A binder for the CUB domain of human CUB and sushi domain-containing protein 1 faces a mixed surface. Leucine and isoleucine side chains lie exposed on β-strands, beside loops offering glutamine amides and bare backbone. The chemical problem is to cover the greasy part without stranding the polar groups around it.

The target sequence: CGGLVQGPNGTIESPGFPHGYPNYANCTWIIITGERNRIQLSFHTFALEEDFDILSVYDGQPQQGNLKVRLSGFQLPSSIVSTGSILTLWFTTDFAVSAQGFKALYEVL

The starting binder, a nanobody numbered sequentially rather than by an antibody scheme: QVQLQESGGGLVQAGGSLRLSCAVSGITLDDYFMYWYRQAPGKQRELVAIILFLDKTFYADSAKGRFTISRDNTKNTVYLQMDNLKPEDTAVYYCNAADNDDDYWGQGTQVTVSS

Structure prediction before any mutation:
Amino acid sequence: CGGLVQGPNGTIESPGFPHGYPNYANCTWIIITGERNRIQLSFHTFALEEDFDILSVYDGQPQQGNLKVRLSGFQLPSSIVSTGSILTLWFTTDFAVSAQGFKALYEVL
Amino acid sequence: QVQLQESGGGLVQAGGSLRLSCAVSGITLDDYFMYWYRQAPGKQRELVAIILFLDKTFYADSAKGRFTISRDNTKNTVYLQMDNLKPEDTAVYYCNAADNDDDYWGQGTQVTVSS
């Protein structure tokens, strides 16, 4: 799961969406849109077990200084805007309880 | 000042192997996405592989299973091991270091695969 995501727009889904994500998932998506543009990430669906299953969003590389937000729970998150043409998503789940997962959309601004 | 220098290209027969090196100065490898791109004559530059913080790697479909990107932080060098080379792998290979603010390129190294 995870991978390189290229192009000016697209969608990203958790593994198993919409039927539930697996335990011990560790997926990384790197969104690269090219040129000097910004990326808007929004969510069509979001349902993760709160505090156990986390979607982390990084502005650029997945380093502590680039972390914008750590998402979990069953509320649809607000959109996220990068400072440039690279956005990284890191999805981890533990050994317990699964949920529907997420479906995210990105587009260049 | 930042410099990226590729080496290791050359002429090789189909089925052979080459190891490309990208020597980096002026930046720390952990702060950037390190890429290999290639560009064949008359074609657009295409991504081959990425290595990032904690040695997480990603490959284009054309490279999966044949190419391996790696790095050595003590030498500040990124590598591309290319195995089972095919004539369609013939291109100039470029090393690239980028983040949301900076975008640095090497001069490229020619790889030619004969049939």

Every structure and change in binding here is computed, not measured. Each trial is compared with the parent, the best design up to that point.

## Trial 1: D31N/D101K

The D31N/D101K variant is predicted to have reduced affinity. In the parent, Asp31 of CDR1 grazes the target's Gln61 and Gln63, while the backbone of Asp101 in CDR3 hydrogen-bonds to the target's Arg36. The variant has no reliable pose. Lysine might repel that arginine, but the substitutions are not tested separately.

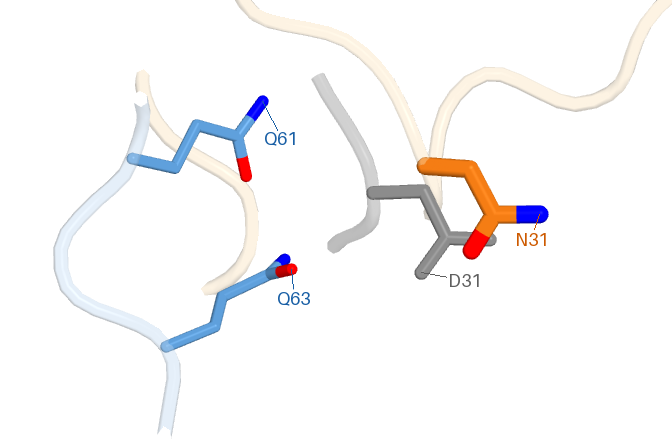
D31N beside the target's Gln61 and Gln63, with the old side chain gray, the new one orange and target residues blue. These views use one predicted model apiece and draw its polar contacts as dashes; a bond that most other predictions lack is treated as absent in the text.

## Trial 2: D30E/D31R

Introducing D30E/D31R lowers predicted affinity. The parent's Asp30 bonds through its backbone to the target's Gln63. Longer side chains and a reversed charge may unsettle this stretch of CDR1, though the placement is too uncertain to tell.

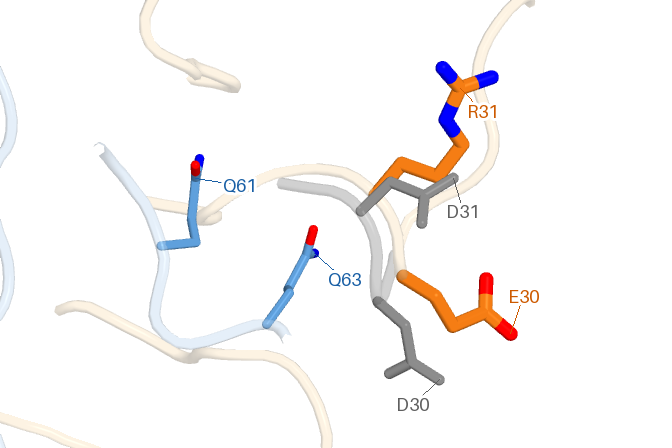
D30E/D31R near the target's Gln61 and Gln63.

## Trial 3: Y32L/F58M

Y32L/F58M yields a binder expected to grip about as firmly as the parent. In CDR2, Met58 keeps the phenylalanine's contacts with the target's Gly3, Thr28 and Ile30 and adds Leu4. In CDR1, Leu32 lacks the tyrosine's backbone hydrogen bond to the target's Gln61. Gains and losses may cancel, and the parent stays.

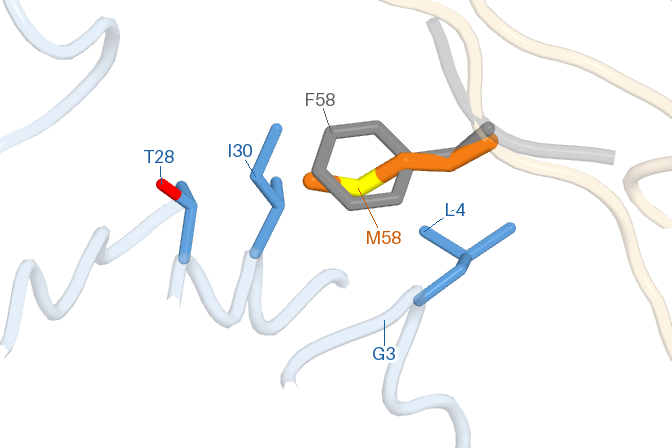
F58M among the target's Gly3, Leu4, Thr28 and Ile30.

## Trial 4: F58M

Incorporating F58M alone is predicted to reduce affinity, and no dependable pose emerges. The flat ring of the binder's Phe58 may steady this parent on the target's strands better than a flexible thioether does.

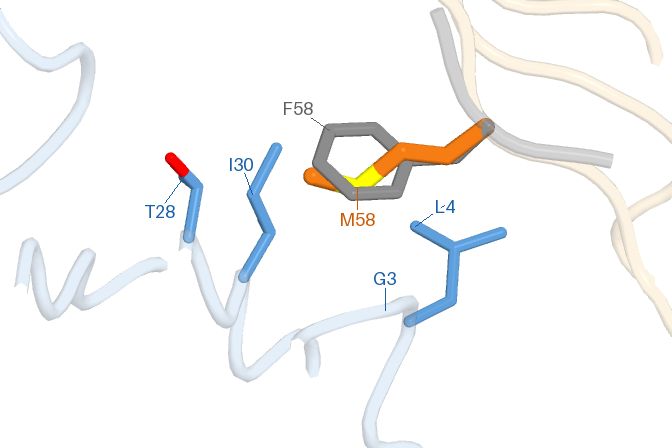
F58M with the target's Gly3, Leu4, Thr28 and Ile30.

## Trial 5: N100Y

When N100Y is applied, modelled binding weakens. Asn100 in CDR3 hydrogen-bonds to the target's Asp59 and the backbone of Ser85 and Ile86, and rests against Gly84. A small amide can donate and accept bonds in close quarters, which tyrosine probably cannot reproduce. The variant's pose is unresolved.

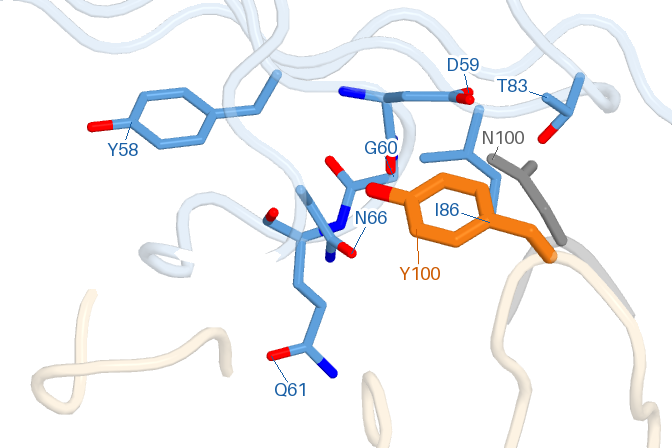
N100Y laid onto the parent's pose, near the target's Asp59, Thr83 and Ile86.

## Trial 6: D30E/L52D

For the D30E/L52D variant, predicted affinity holds roughly steady, although no trustworthy pose supports the result. The parent's Leu52 in CDR2 lies against the target's Ile30 and Pro62, unpromising neighbours for a carboxylate. The contacts do not explain this tolerance, and the parent stays.

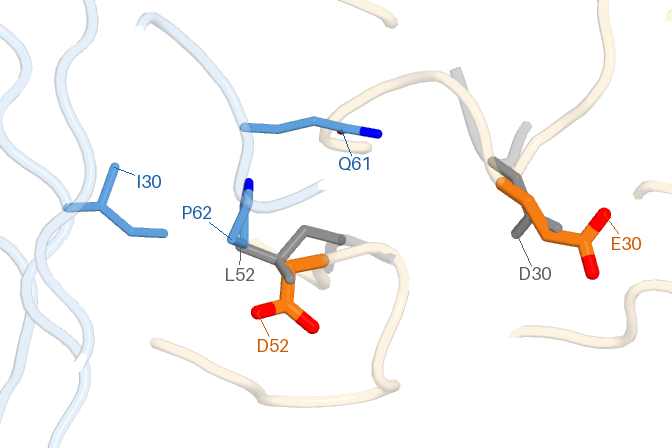
D30E/L52D near the target's Ile30, Gln61 and Pro62.

## Trial 7: F33E

F33E is computed to be an affinity-reducing change, leaving the pose uncertain. Phe33 in CDR1 covers the target's Ile30, Ile86 and the loop from Gly60 to Pro62. Glutamate would probably pay to shed water there, with no positive partner in return.

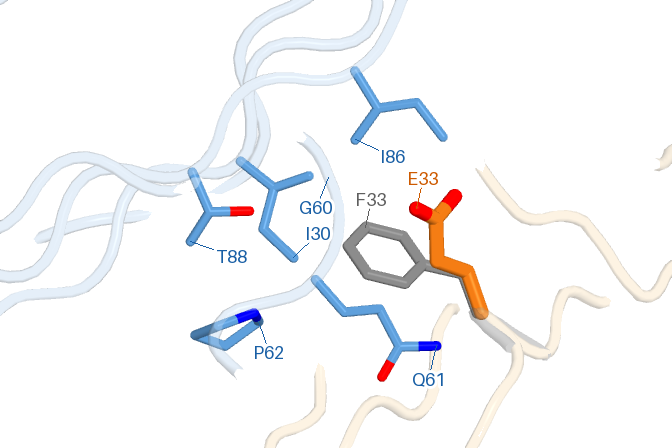
F33E laid onto the parent's pose, among the target's Ile30, Gly60, Gln61, Pro62 and Ile86.

## Trial 8: Y32S/L52I

Introducing Y32S/L52I leaves predicted affinity about the same. Ser32 loses the backbone bond to the target's Gln61, and Ile52 keeps the target's Ile30 but not Pro62. New backbone bonds from the binder's Asp31, Phe33 and Ala98 to the target's Gln61 and Gln63 may compensate. Neither substitution is kept.

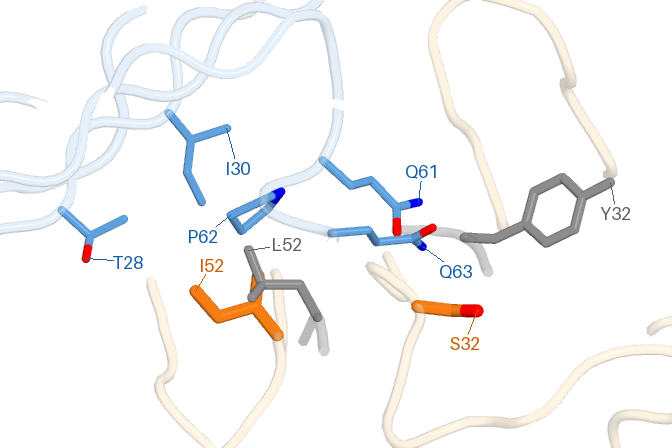
Y32S/L52I near the target's Ile30, Gln61, Pro62 and Gln63.

## Trial 9: Y32F/D99Y

Y32F/D99Y gives a binder expected to grip less firmly. The parent's Tyr32 bonds to the target's Gln61 through its backbone, which needs no hydroxyl, and Asp99 in CDR3 only brushes the target's Ile86. With no convincing new pose, the loss remains unexplained.

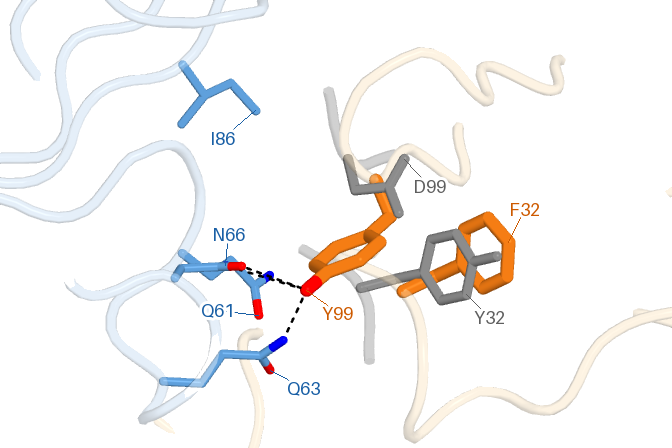
Y32F/D99Y near the target's Gln61, Gln63 and Ile86.

## Trial 10: F33W/Y35F

Incorporating F33W/Y35F is predicted to reduce affinity. Tryptophan enlarges a side chain already nestled between the target's isoleucines and loop, while phenylalanine removes the hydroxyl from CDR1's Tyr35, which meets the target's Ile32. Crowding is plausible, but the variant cannot be placed reliably.

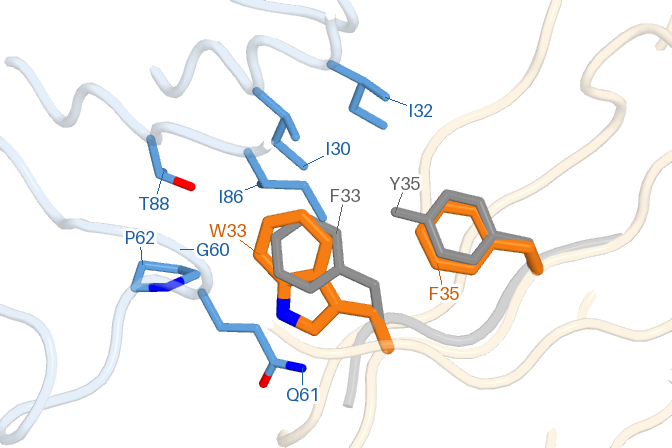
F33W/Y35F beside the target's Ile30, Ile32, Pro62 and Ile86.

## Trial 11: F33L/L52F

When F33L/L52F is applied, predicted binding strengthens greatly. Leu33 gives up the target's Gly60 and Pro62, keeps Ile30, Gln61 and Ile86, and reaches Ile32. Phe52 lies against the target's Ile30. The binder's Asp30 and Asp31 gain hydrogen bonds to the target's Gln61 and Gln63 respectively, while Tyr32 loses its own.

Moving the ring from CDR1 to CDR2 may let leucine settle among the isoleucines, but the credit belongs to the pair. This variant becomes the parent.

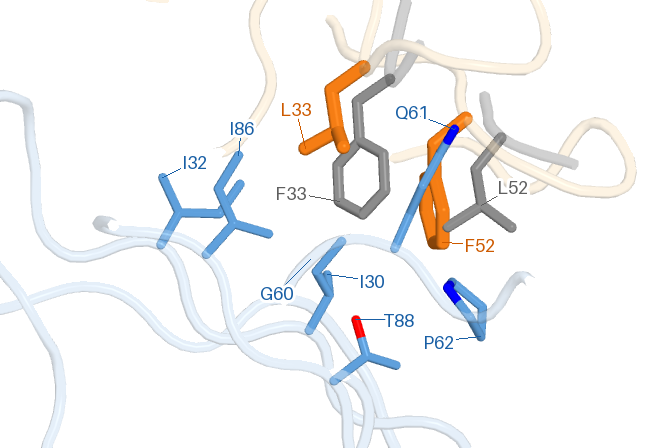
F33L/L52F among the target's Ile30, Ile32, Gln61, Pro62 and Ile86.

## Trial 12: F58M

For F58M on this parent, computed affinity declines. Where Phe58 meets only the target's Leu4, methionine also reaches Gly3, Thr28 and Ile30. However, the binder's Leu33 leaves the target's Ile32, and Asp31 loses its bond to the target's Gln63. The local gain may cost a better fit elsewhere.

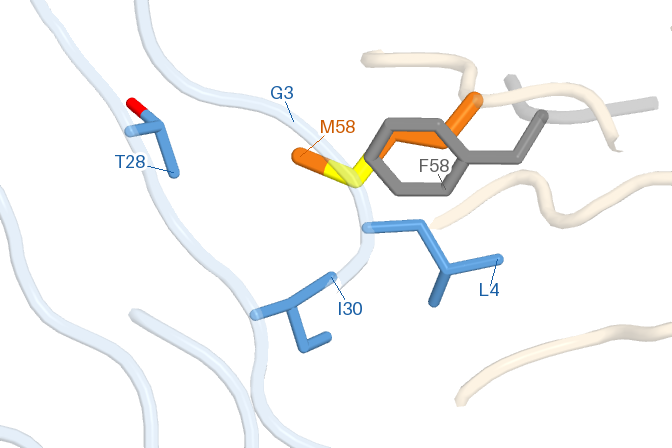
F58M beside the target's Gly3, Leu4, Thr28 and Ile30.

## Trial 13: Y35M/F53Y

The Y35M/F53Y variant is predicted to enhance affinity. Met35, like the tyrosine in this parent, only skims the target's Ile32. In CDR2, Tyr53 retains the phenylalanine's backbone bond to the target's Gln61 and its packing against Pro62 and Gln63. The benefit may be indirect, since the binder's framework Leu47, Phe52 and Phe58 gain contacts with the target's Leu4, Gln61 and Thr28 respectively. Both substitutions carry forward.

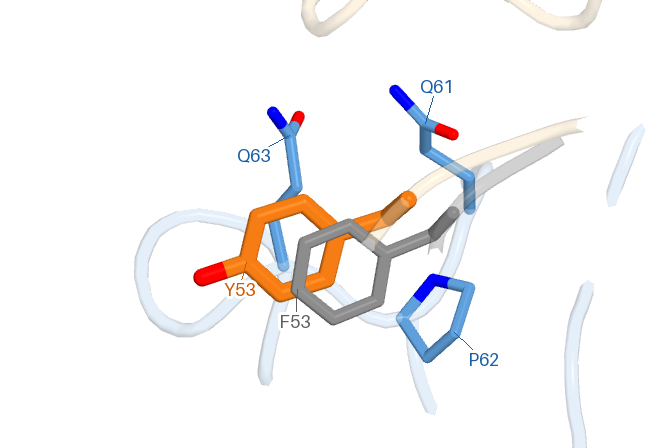
F53Y beside the target's Gln61, Pro62 and Gln63.

## Trial 14: Y32G/I50Y

Introducing Y32G/I50Y sharply lowers predicted affinity, and no credible pose remains. The parent's Ile50 in CDR2 touches the target's Leu4, while Tyr32 scarcely meets the target's Gln61. A ring at position 50 may crowd the interface, or glycine may loosen CDR1.

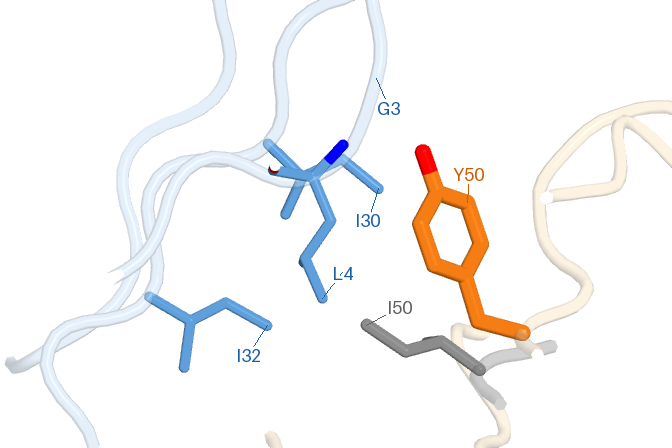
I50Y near the target's Gly3, Leu4, Ile30 and Ile32.

## Trial 15: F58M

F58M now yields a binder expected to grip more firmly, and it becomes the parent. Methionine covers the same target residues as phenylalanine: Gly3, Leu4, Thr28 and Ile30. The binder's Phe52 loses touch with the target's Gln61, so the contacts do not explain the gain. Because this parent differs from that of trial 12 only by Y35M/F53Y, methionine's value appears to depend on that pair.

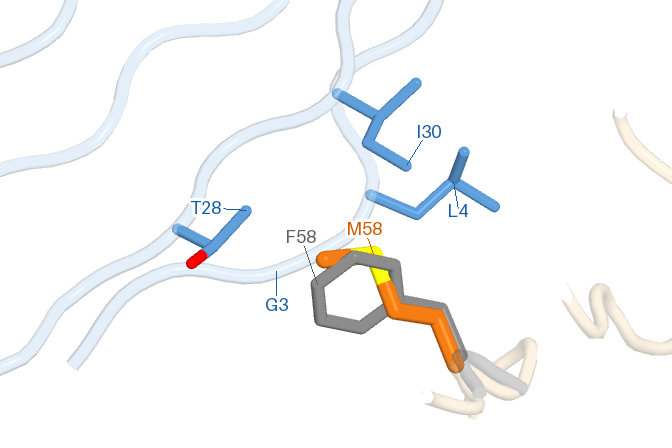
F58M against the target's Gly3, Leu4, Thr28 and Ile30.

## Trial 16: M35V

Incorporating M35V is predicted to leave affinity essentially unaltered. The shorter valine gives up methionine's faint touch on the target's Ile32, and the binder's Asp30 loses its backbone bond to the target's Gln63. Position 35 seems to contribute little directly here. The parent keeps methionine.

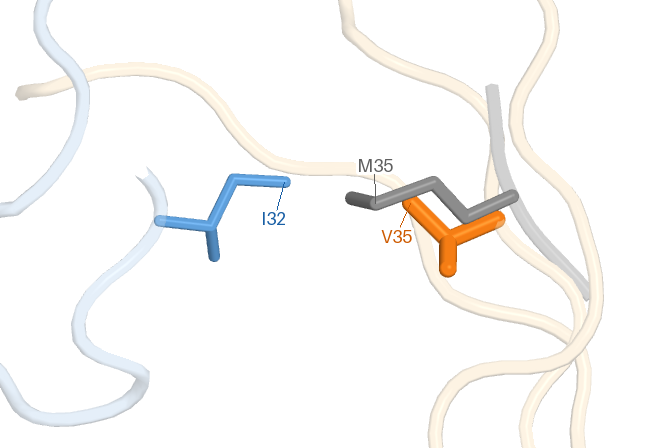
M35V near the target's Ile32.

## Trial 17: L33M/I50F

When L33M/I50F is applied, modelled binding weakens greatly. Met33 keeps leucine's partners, and Phe50 presses on the target's Leu4, Ile30 and Ile32, which isoleucine grazes or misses. The binder's Asn100 loses its packing against the target's Ile86 but gains a bond to the backbone of Asp59. The added bulk may disturb the fit, although neither substitution is isolated.

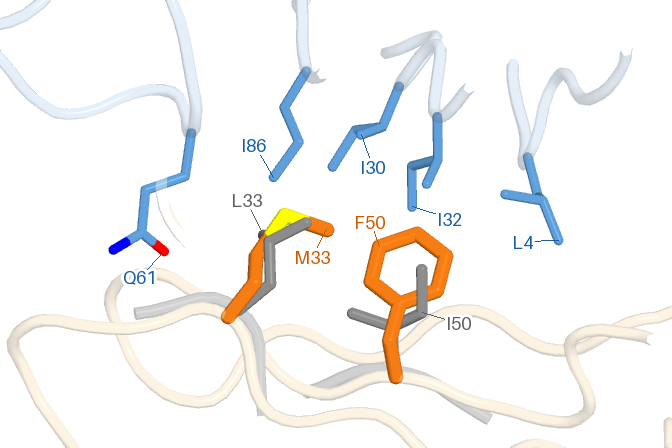
L33M/I50F among the target's Leu4, Ile30, Ile32, Gln61 and Ile86.

## The design and its site

The best design comes from trial 15 and carries F33L/Y35M/L52F/F53Y/F58M. It is predicted to bind far better than the starting nanobody, through a confidently modelled interface.

Its sequence: QVQLQESGGGLVQAGGSLRLSCAVSGITLDDYLMMWYRQAPGKQRELVAIIFYLDKTMYADSAKGRFTISRDNTKNTVYLQMDNLKPEDTAVYYCNAADNDDDYWGQGTQVTVSS

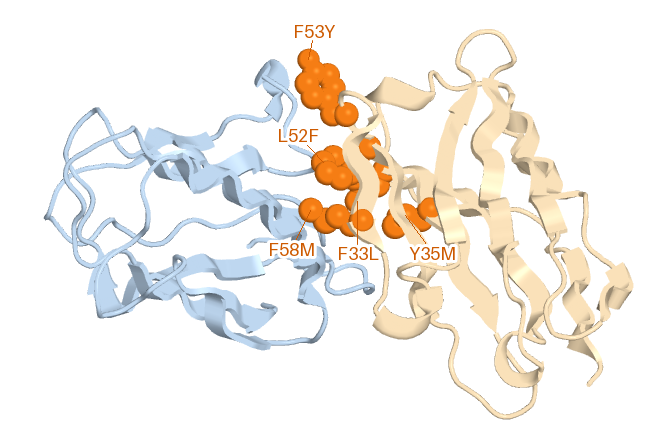
The whole final complex, with the target pale blue, the binder pale orange and the substituted side chains as orange spheres.

The predictions favor a closely fitted nonpolar cover for the target's strands. The binder's Leu33 sits among the target's Ile30, Ile32 and Ile86, and its partner Phe52 covers Ile30 and Pro62. Binder residues Leu47 and Met58 extend the cover over the target's Leu4, with methionine favored only once the other substitutions are present.

At the polar rim, the models favor backbone hydrogen bonds from the binder's Asp30, Asp31 and Tyr53 to the target's Gln61, with an aromatic ring at position 53 against the target's Gln63. They also favor keeping the small amide of Asn100 between the target's Asp59 and the backbone of Ser85 and Ile86.

The predictions argue against a negative charge at binder position 33 and a bulky ring at 100. Less certainly, since these appear only in paired substitutions, they disfavor tryptophan at 33 and aromatics at 50. On this surface, a side chain that touches more of the target does not necessarily improve predicted binding.